# Shaping a nanobody against a Micromonospora acyl carrier protein

The starting design was a nanobody modelled against a mostly helical patch on an acyl carrier protein from Micromonospora. Every structure and binding effect described here is a computed prediction, not an experimental measurement.

Target sequence: MNEIIADLMKVVTDITEGEVQPDPAQTGDDSIRNLGLNSLRMLNFLVTVEDMFGIEWEDDLPESVLGSFEQMARYITEQRDVQYA

Starting nanobody: QVQLQESGGGLVQAGGSLRLSCAASERLFRRSVIGWFRQAPGREREFLAQILGLGGFTYYAESVKDRTTISRDNAKNTVYLEMNNLNADDTGIYFCAAFPVDRGTRPTGLDYWGQGTQVTVSS

Predicted starting complex, target first:
Amino acid sequence: MNEIIADLMKVVTDITEGEVQPDPAQTGDDSIRNLGLNSLRMLNFLVTVEDMFGIEWEDDLPESVLGSFEQMARYITEQRDVQYA
Amino acid sequence: QVQLQESGGGLVQAGGSLRLSCAASERLFRRSVIGWFRQAPGREREFLAQILGLGGFTYYAESVKDRTTISRDNAKNTVYLEMNNLNADDTGIYFCAAFPVDRGTRPTGLDYWGQGTQVTVSS
């Protein structure tokens, strides 16, 4: 199991106070987008993830990356490698 | 100390389009949901569209989604609203608003609002 994806899903559950609980089997394309988070919840999620992993979201990241647990986890892994390079 | 500045309002013919701009401070832009609202005389303020400062996700009111586009220019810290096929019911004051997440609260109470820009649709 990808521990980063599990952490991301827990953040969704925490910021929505349990109203949205991602399906652990749904991690691919649009898996975050399909959760239907409202605008404030989505922004809160992105900010929380930055803080949790010590990364920065680049301004021009495509929605396909930010809308998928797998793509987001990949980006986080790559960014953390760059930070320690 | 202007946090949000709307522009682009005015008189528009029915069937025409509007394009509004909202310039935000850099700090407010990056950490807020920025949205457009409007208010006609005698009516409650109506949500139109929102866009995230991070990620660029867009959200629309169902009543206007088929003719409305919200977009942003990160280099200018500016959010744009386009609305097509205007009619008299679209007349009102259009407001830009920012709802910061760093306050640790949901978007209630302590939000930032622009002064508003008048849009008048002639029929």

Residues are numbered sequentially along each chain, not by an antibody scheme. The nanobody's Val33, in CDR1, rested on the target's Ser39, Leu40 and Leu43, while Val101, in CDR3, covered the target's Leu43, Asn44 and Val47. From CDR2, Gln50, Leu52, Leu54, Phe57 and Tyr59 spread across the target's Leu37 to Leu43 stretch and reached its Trp57, Glu63 and Leu66.

Each variant was compared with its parent sequence, the best design up to that point.

## Variant 1

For Leu52Phe with Tyr59Asn, both in CDR2, predicted binding was lower. Leu52 had nestled against the target's Ser39, Met42 and Leu43, and Tyr59 had hydrogen-bonded to the target's Leu37 backbone. The variant found no reliable placement, so neither substitution could be singled out.

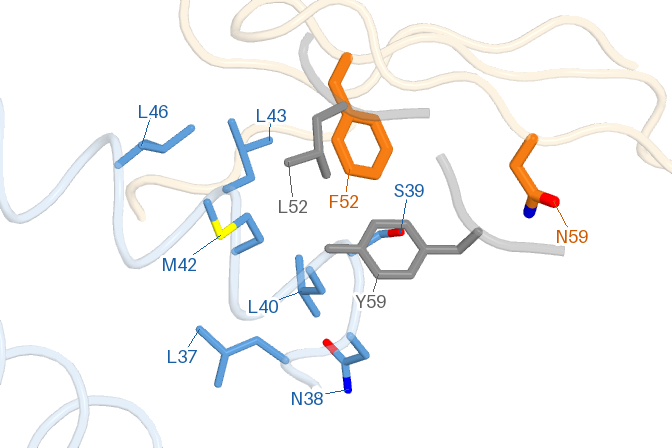
Leu52Phe and Tyr59Asn near the target's Asn38, Ser39, Met42 and Leu43, with old side chains gray, new ones orange and target residues blue. In every panel, a dashed line is a polar contact in that particular model; the text counts only contacts that most of the models share.

## Variant 2

Phe57Tyr, in CDR2, was predicted to be unfavorable. Phe57 had lain against the target's Met42, Glu63 and Leu66, but the tyrosine version did not dock convincingly. The added hydroxyl may have been hard to accommodate in this partly greasy site.

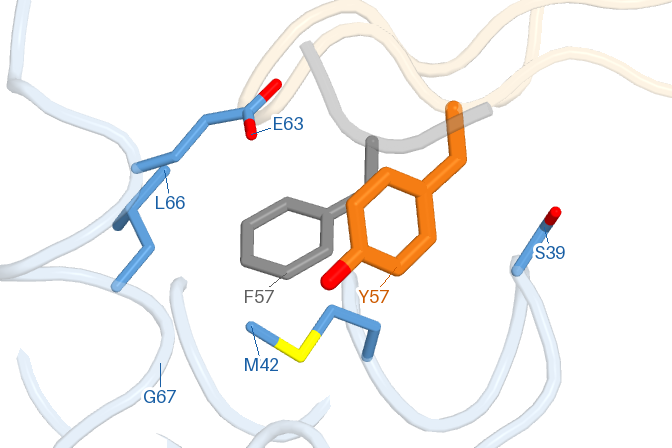
Phe57Tyr beside the target's Met42, Glu63 and Leu66.

## Variant 3

After Leu52Trp and CDR3's Asp102Thr, modelled binding was reduced, and the complex became uncertain. Asp102 had only grazed the target's Val47, making the more engaged position 52 the likelier cause. As with phenylalanine, an aromatic ring may have been too bulky there.

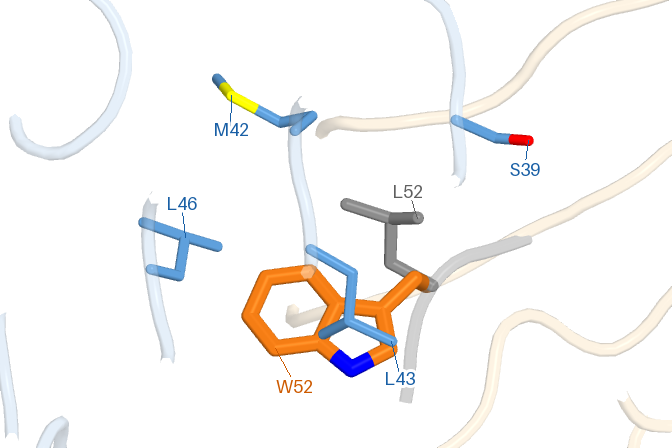
Leu52Trp, laid onto the parent's pose, near the target's Ser39, Met42 and Leu43.

## Variant 4

For Arg30Met in CDR1 with Arg106Tyr in CDR3, predicted binding was higher. Met30 reached the target's Asp59, where arginine had made no lasting contact, while position 106 lost a faint touch on the target's Glu17. The binder's Arg31 and Arg103 gained salt bridges to the target's Glu50, perhaps outweighing Tyr59's lost hydrogen bond. Both substitutions entered the parent sequence.

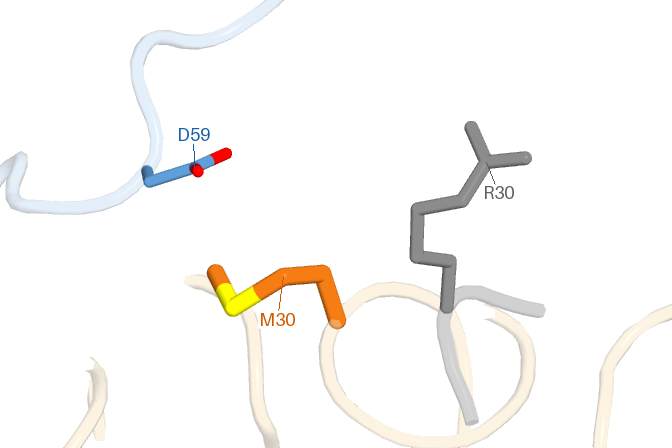
Arg30Met beside the target's Asp59.

## Variant 5

Phe57His with Tyr59His was predicted to be strongly unfavorable, with no dependable binding position. Phe57 had covered the target's Met42, Glu63, Leu66 and Gly67, and Tyr59 its Asn38 and Ser39. Smaller, more polar histidine rings probably replaced that packing poorly.

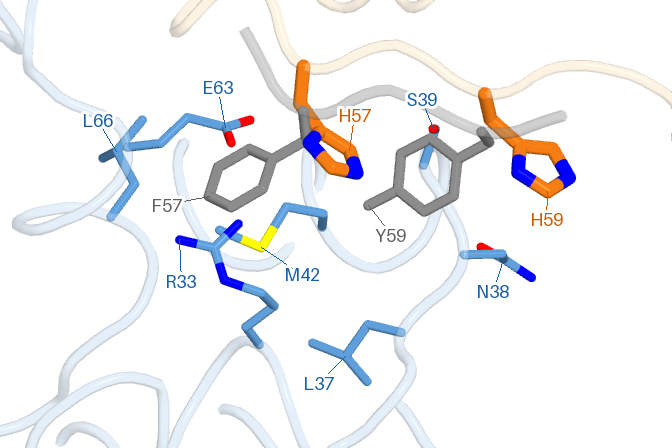
Phe57His and Tyr59His near the target's Asn38, Ser39, Met42 and Leu66.

## Variant 6

After Ser32Ala in CDR1 and Leu52Ile, modelled binding improved. Ala32 skimmed the target's Leu43 as serine had, Ile52 kept leucine's partners, and the binder's Arg103 lost its salt bridge. Isoleucine's branching may have fitted better, though the contacts did not explain the gain. Both were carried forward.

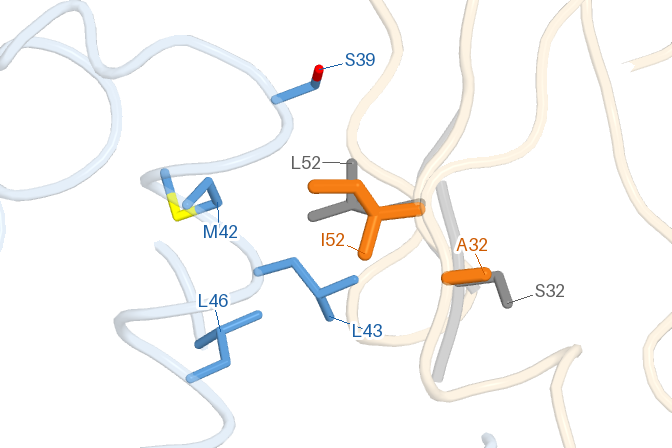
Leu52Ile and Ser32Ala near the target's Ser39, Met42 and Leu43.

## Variant 7

For Gly56Asn in CDR2 with Phe99Tyr in CDR3, predicted binding was much lower, and the placement was unreliable. The original residues had only brushed the target's Glu63 and Leu40, respectively. Glycine may have allowed a backbone shape the loop needed, but it was not tested alone.

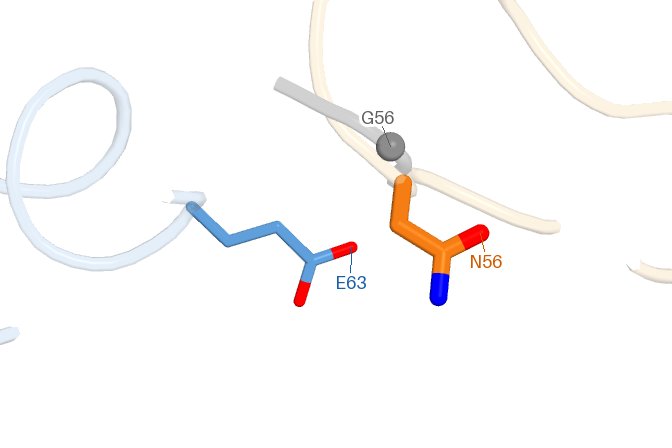
Gly56Asn beside the target's Glu63.

## Variant 8

Met30His, Phe57Tyr and CDR3's Arg103Gln together were predicted to be strongly unfavorable, leaving no trustworthy complex. Met30 had touched the target's Asp59, and Arg103 had hydrogen-bonded to its Thr48. Phe57Tyr had already scored as a setback alone and probably contributed again.

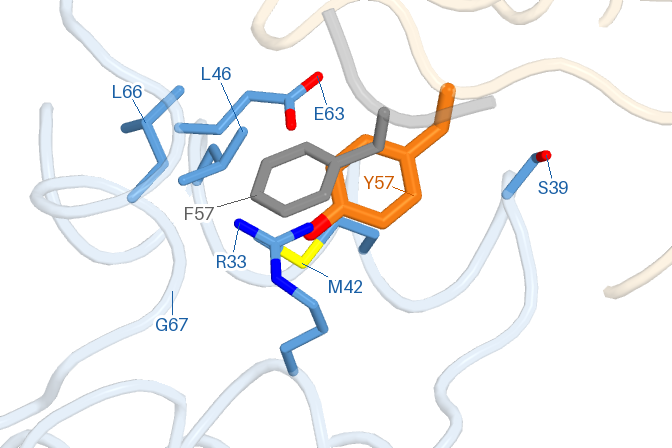
Phe57Tyr near the target's Met42, Glu63, Leu66 and Gly67.

## Variant 9

After Arg31Tyr in CDR1 and Tyr59Ile, modelled binding was sharply reduced, with no settled pose. Arg31 had lain on the target's Val47 and paired with its Glu50, a salt bridge tyrosine cannot make. Losing the Tyr59 ring from the target's Asn38 and Ser39 may also have mattered.

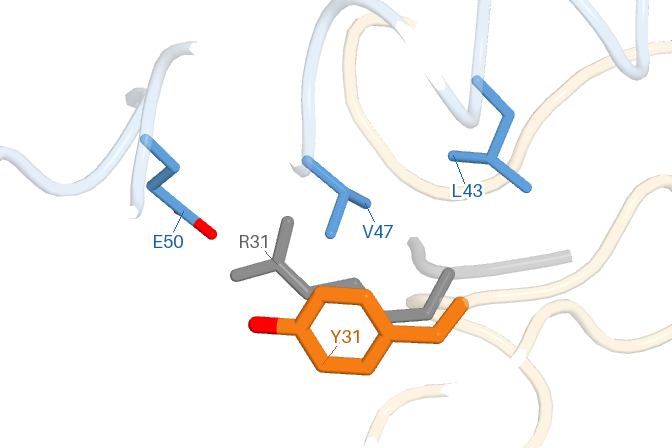
Arg31Tyr near the target's Leu43, Val47 and Glu50.

## Variant 10

For Pro100Thr, in CDR3, predicted binding was higher. Proline had made no lasting contact, and threonine only grazed the target's Leu43. So light a touch suggests that the benefit came from freeing the loop's backbone. Thr100 joined the parent sequence.

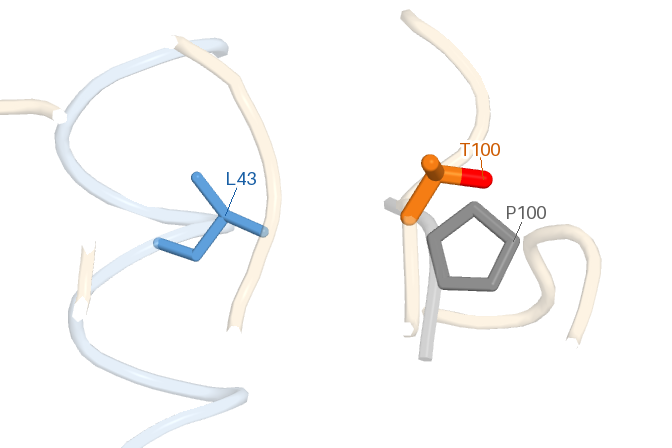
Pro100Thr beside the target's Leu43.

## Variant 11

Thr58Lys in CDR2, with Val101Ile and Pro107Ser in CDR3, was predicted to be favorable. Positions 58 and 107 stayed off the target, while the longer Ile101 added the target's Leu40 to valine's partners, plausibly filling more hydrophobic surface. The binder's Arg103 regained the target's Glu50, and the Tyr106 backbone hydrogen-bonded to the target's Asn44. All three substitutions were kept, their separate effects unknown.

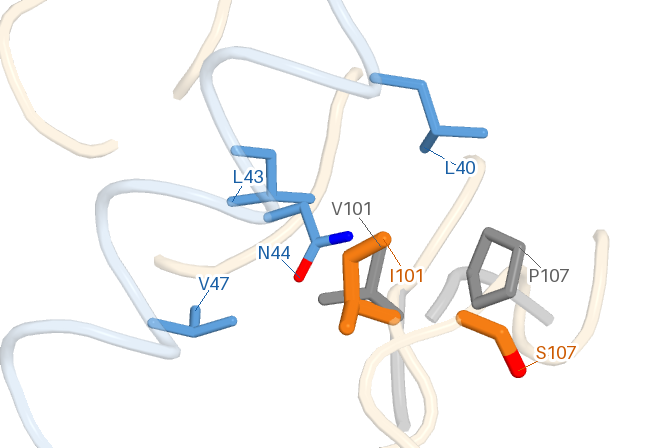
Val101Ile and Pro107Ser near the target's Leu40, Leu43, Asn44 and Val47.

## Variant 12

After Asp111Ala, in CDR3, modelled binding was essentially unchanged. Neither side chain engaged the target, and although the binder's Ile101 and Thr108 slipped off the target's Leu40, that seemed to cost little. The parent sequence was retained.

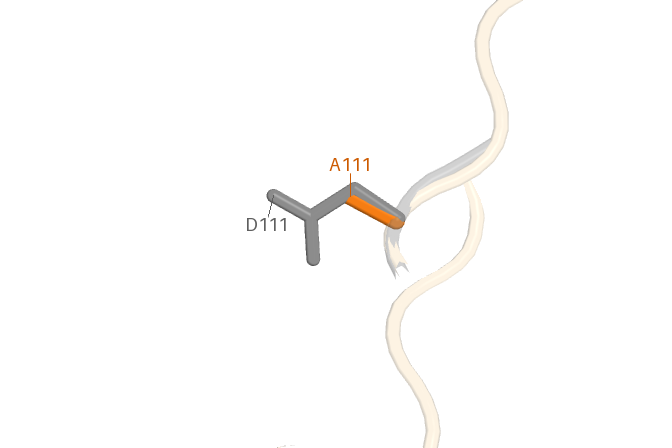
Asp111Ala, with no target residue close enough to be drawn.

## Variant 13

For Val33Ser, Thr100Trp and Tyr106Thr together, predicted binding was much lower. Ser33 hydrogen-bonded to the target's Ser39 but gave up valine's packing on its Leu40 and Leu43. Trp100 made no stable contact, and Thr106 lost tyrosine's hold on the target's Asn44, Thr48 and Asp51. A new hydrogen bond apparently could not offset these losses.

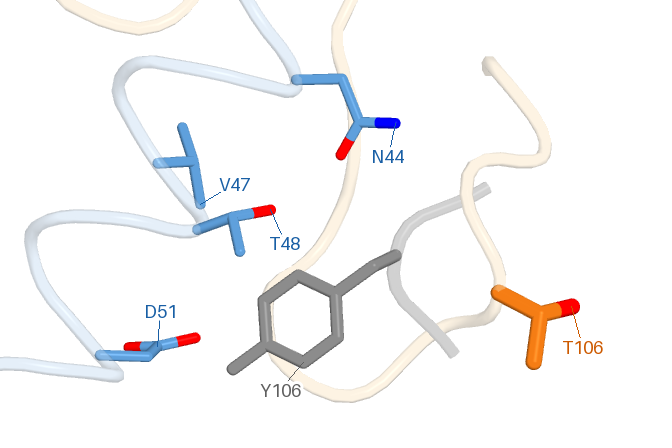
Tyr106Thr near the target's Asn44, Thr48 and Asp51.

## Variant 14

Val33Phe was predicted to be unfavorable. Phenylalanine met the same target residues as valine, but the binder's Tyr106 moved from the target's Thr48 and Asp51 toward its Ile15 and Asn44. The larger ring may have crowded the interface and displaced CDR3.

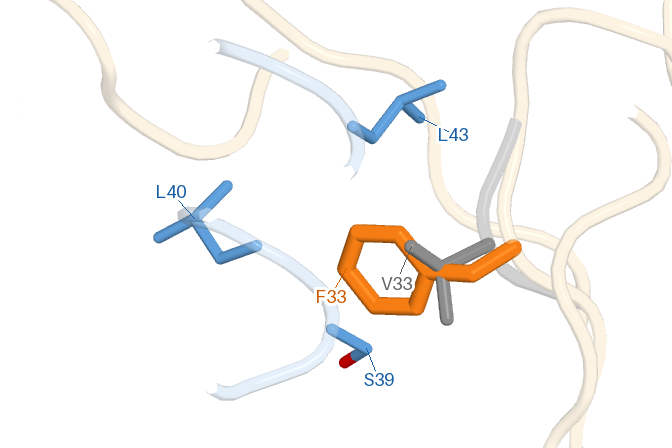
Val33Phe against the target's Ser39, Leu40 and Leu43.

## Variant 15

After Gly104Arg and Thr108Val, both in CDR3, modelled binding stayed about the same. Position 104 remained clear of the target, and Val108 touched the target's Leu40 more lightly than threonine had. The binder's Asn74 gained a hydrogen bond to the target's Asp60. Neither substitution was adopted.

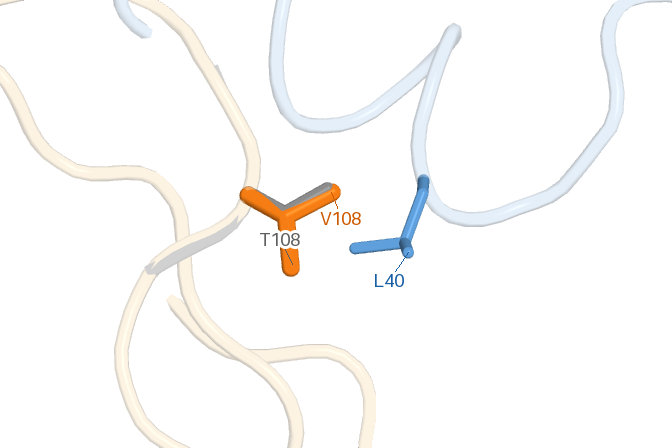
Thr108Val beside the target's Leu40.

## Variant 16

For Tyr106Arg, predicted binding held steady. Arginine preserved the backbone hydrogen bond to the target's Asn44 and the packing on its Thr48, but lost contact with its Asp51, suggesting that this last interaction was dispensable. The parent sequence kept tyrosine.

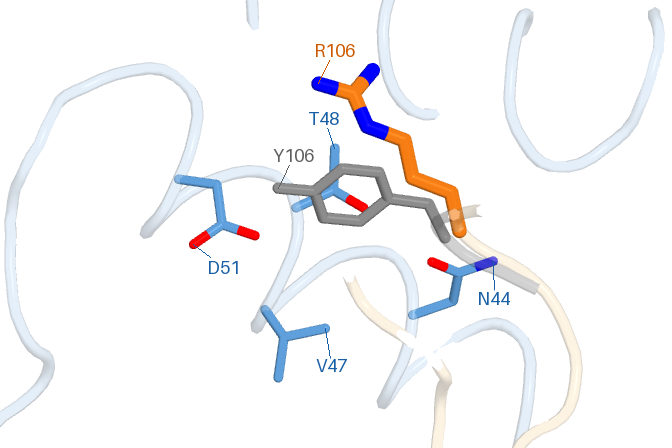
Tyr106Arg near the target's Asn44, Thr48 and Asp51.

## Variant 17

Ile52Leu with Gly104Ser was predicted to be strongly unfavorable. Leu52 kept the target's Met42 and Leu43 but lost its Ser39, as did the binder's Gln50 and Tyr59. The binder's Gly55 also lost its backbone hydrogen bond to the target's Glu63. With Ser104 making no contact, isoleucine's role in seating CDR2 seemed the likelier explanation.

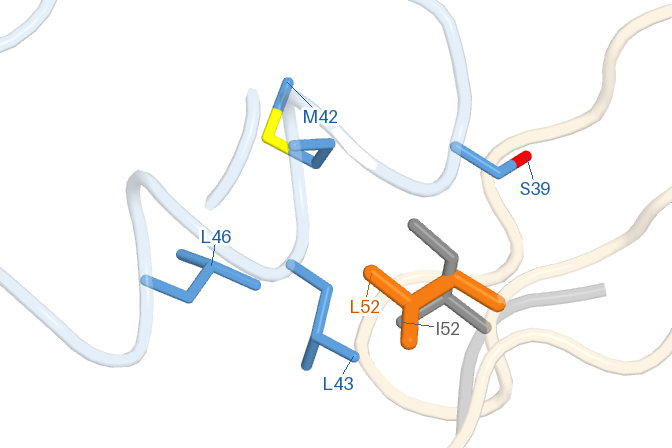
Ile52Leu near the target's Ser39, Met42 and Leu43.

## Variant 18

After Val33Leu and Ile101Asn, modelled binding was greatly reduced. Leu33 lost the target's Leu40, while Asn101 held only its Leu43, leaving Leu40, Asn44 and Val47. The binder's Tyr106 also came away from the target's Asn44 and Thr48. A polar amide probably suited this hydrophobic stretch poorly.

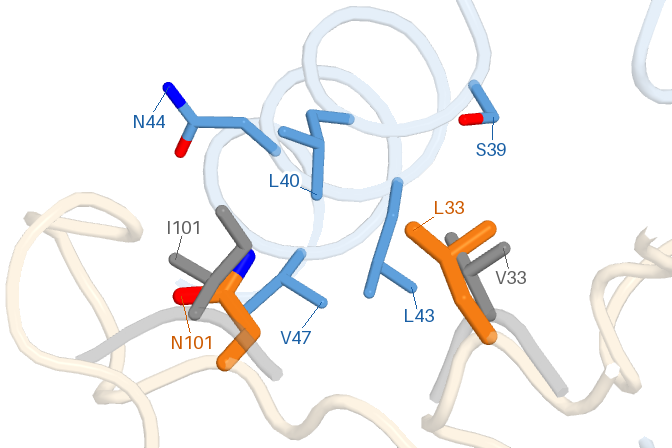
Ile101Asn and Val33Leu near the target's Leu40, Leu43, Asn44 and Val47.

## Variant 19

For Tyr59Asp with Ile101Phe, predicted binding was much lower. The new aspartate hydrogen-bonded to the target's Ser39, but the binder's Gln50 lost its own bond there, and Phe101 missed the target's Leu40. The binder's Gly55 and Asn74 also lost hydrogen bonds to the target's backbone, suggesting a wider shift in the fit.

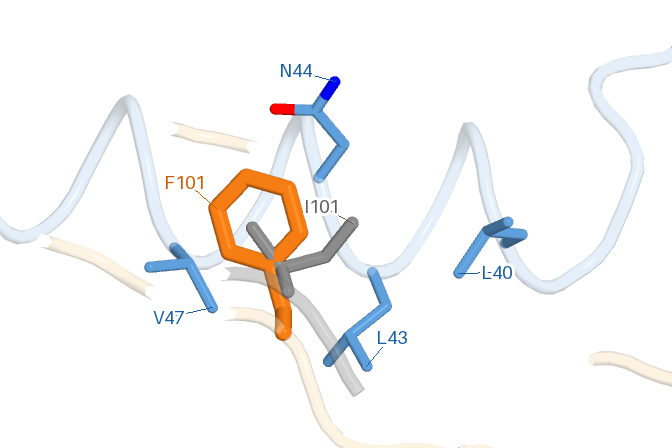
Ile101Phe near the target's Leu40, Leu43, Asn44 and Val47.

## The final design

Variant 11 was the best overall, with a confidently modelled interface and far better predicted binding than the start. It carried Arg30Met, Ser32Ala, Leu52Ile, Thr58Lys, Pro100Thr, Val101Ile, Arg106Tyr and Pro107Ser.

Final nanobody: QVQLQESGGGLVQAGGSLRLSCAASERLFMRAVIGWFRQAPGREREFLAQIIGLGGFKYYAESVKDRTTISRDNAKNTVYLEMNNLNADDTGIYFCAAFTIDRGTYSTGLDYWGQGTQVTVSS

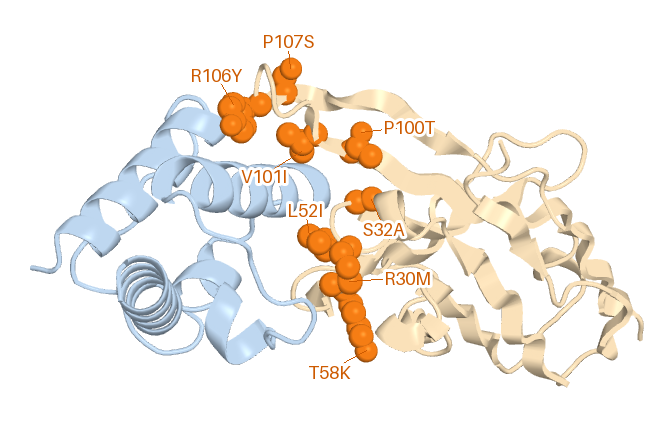
The final complex, with the target pale blue, the binder pale orange and side chains that differ from the start as orange spheres.

## What this target wants from a binder

The predictions favored compact, beta-branched hydrophobic side chains against the target's helix from Ser39 to Val47, supplied by the binder's Val33, Ile52 and Ile101. They also favored Phe57 over the target's Met42 and Leu66, and Tyr59 beside its Asn38 and Ser39, although Tyr59 was never changed alone.

Around that core, the favored design paired the binder's Arg31 and Arg103 with the target's acidic Glu50 and Asp51 patch, and hydrogen-bonded its Gln50 to the target's Ser39. In CDR3, threonine was preferred to proline at 100, and either tyrosine or arginine served at 106.

The predictions argued against aromatic rings at binder positions 33, 52 and 101, polar replacements at 33, 57 and 101, and trading broad packing for a local hydrogen bond. The clearest warnings were Phe57Tyr and Val33Phe, each tested alone, while the others came from combined substitutions.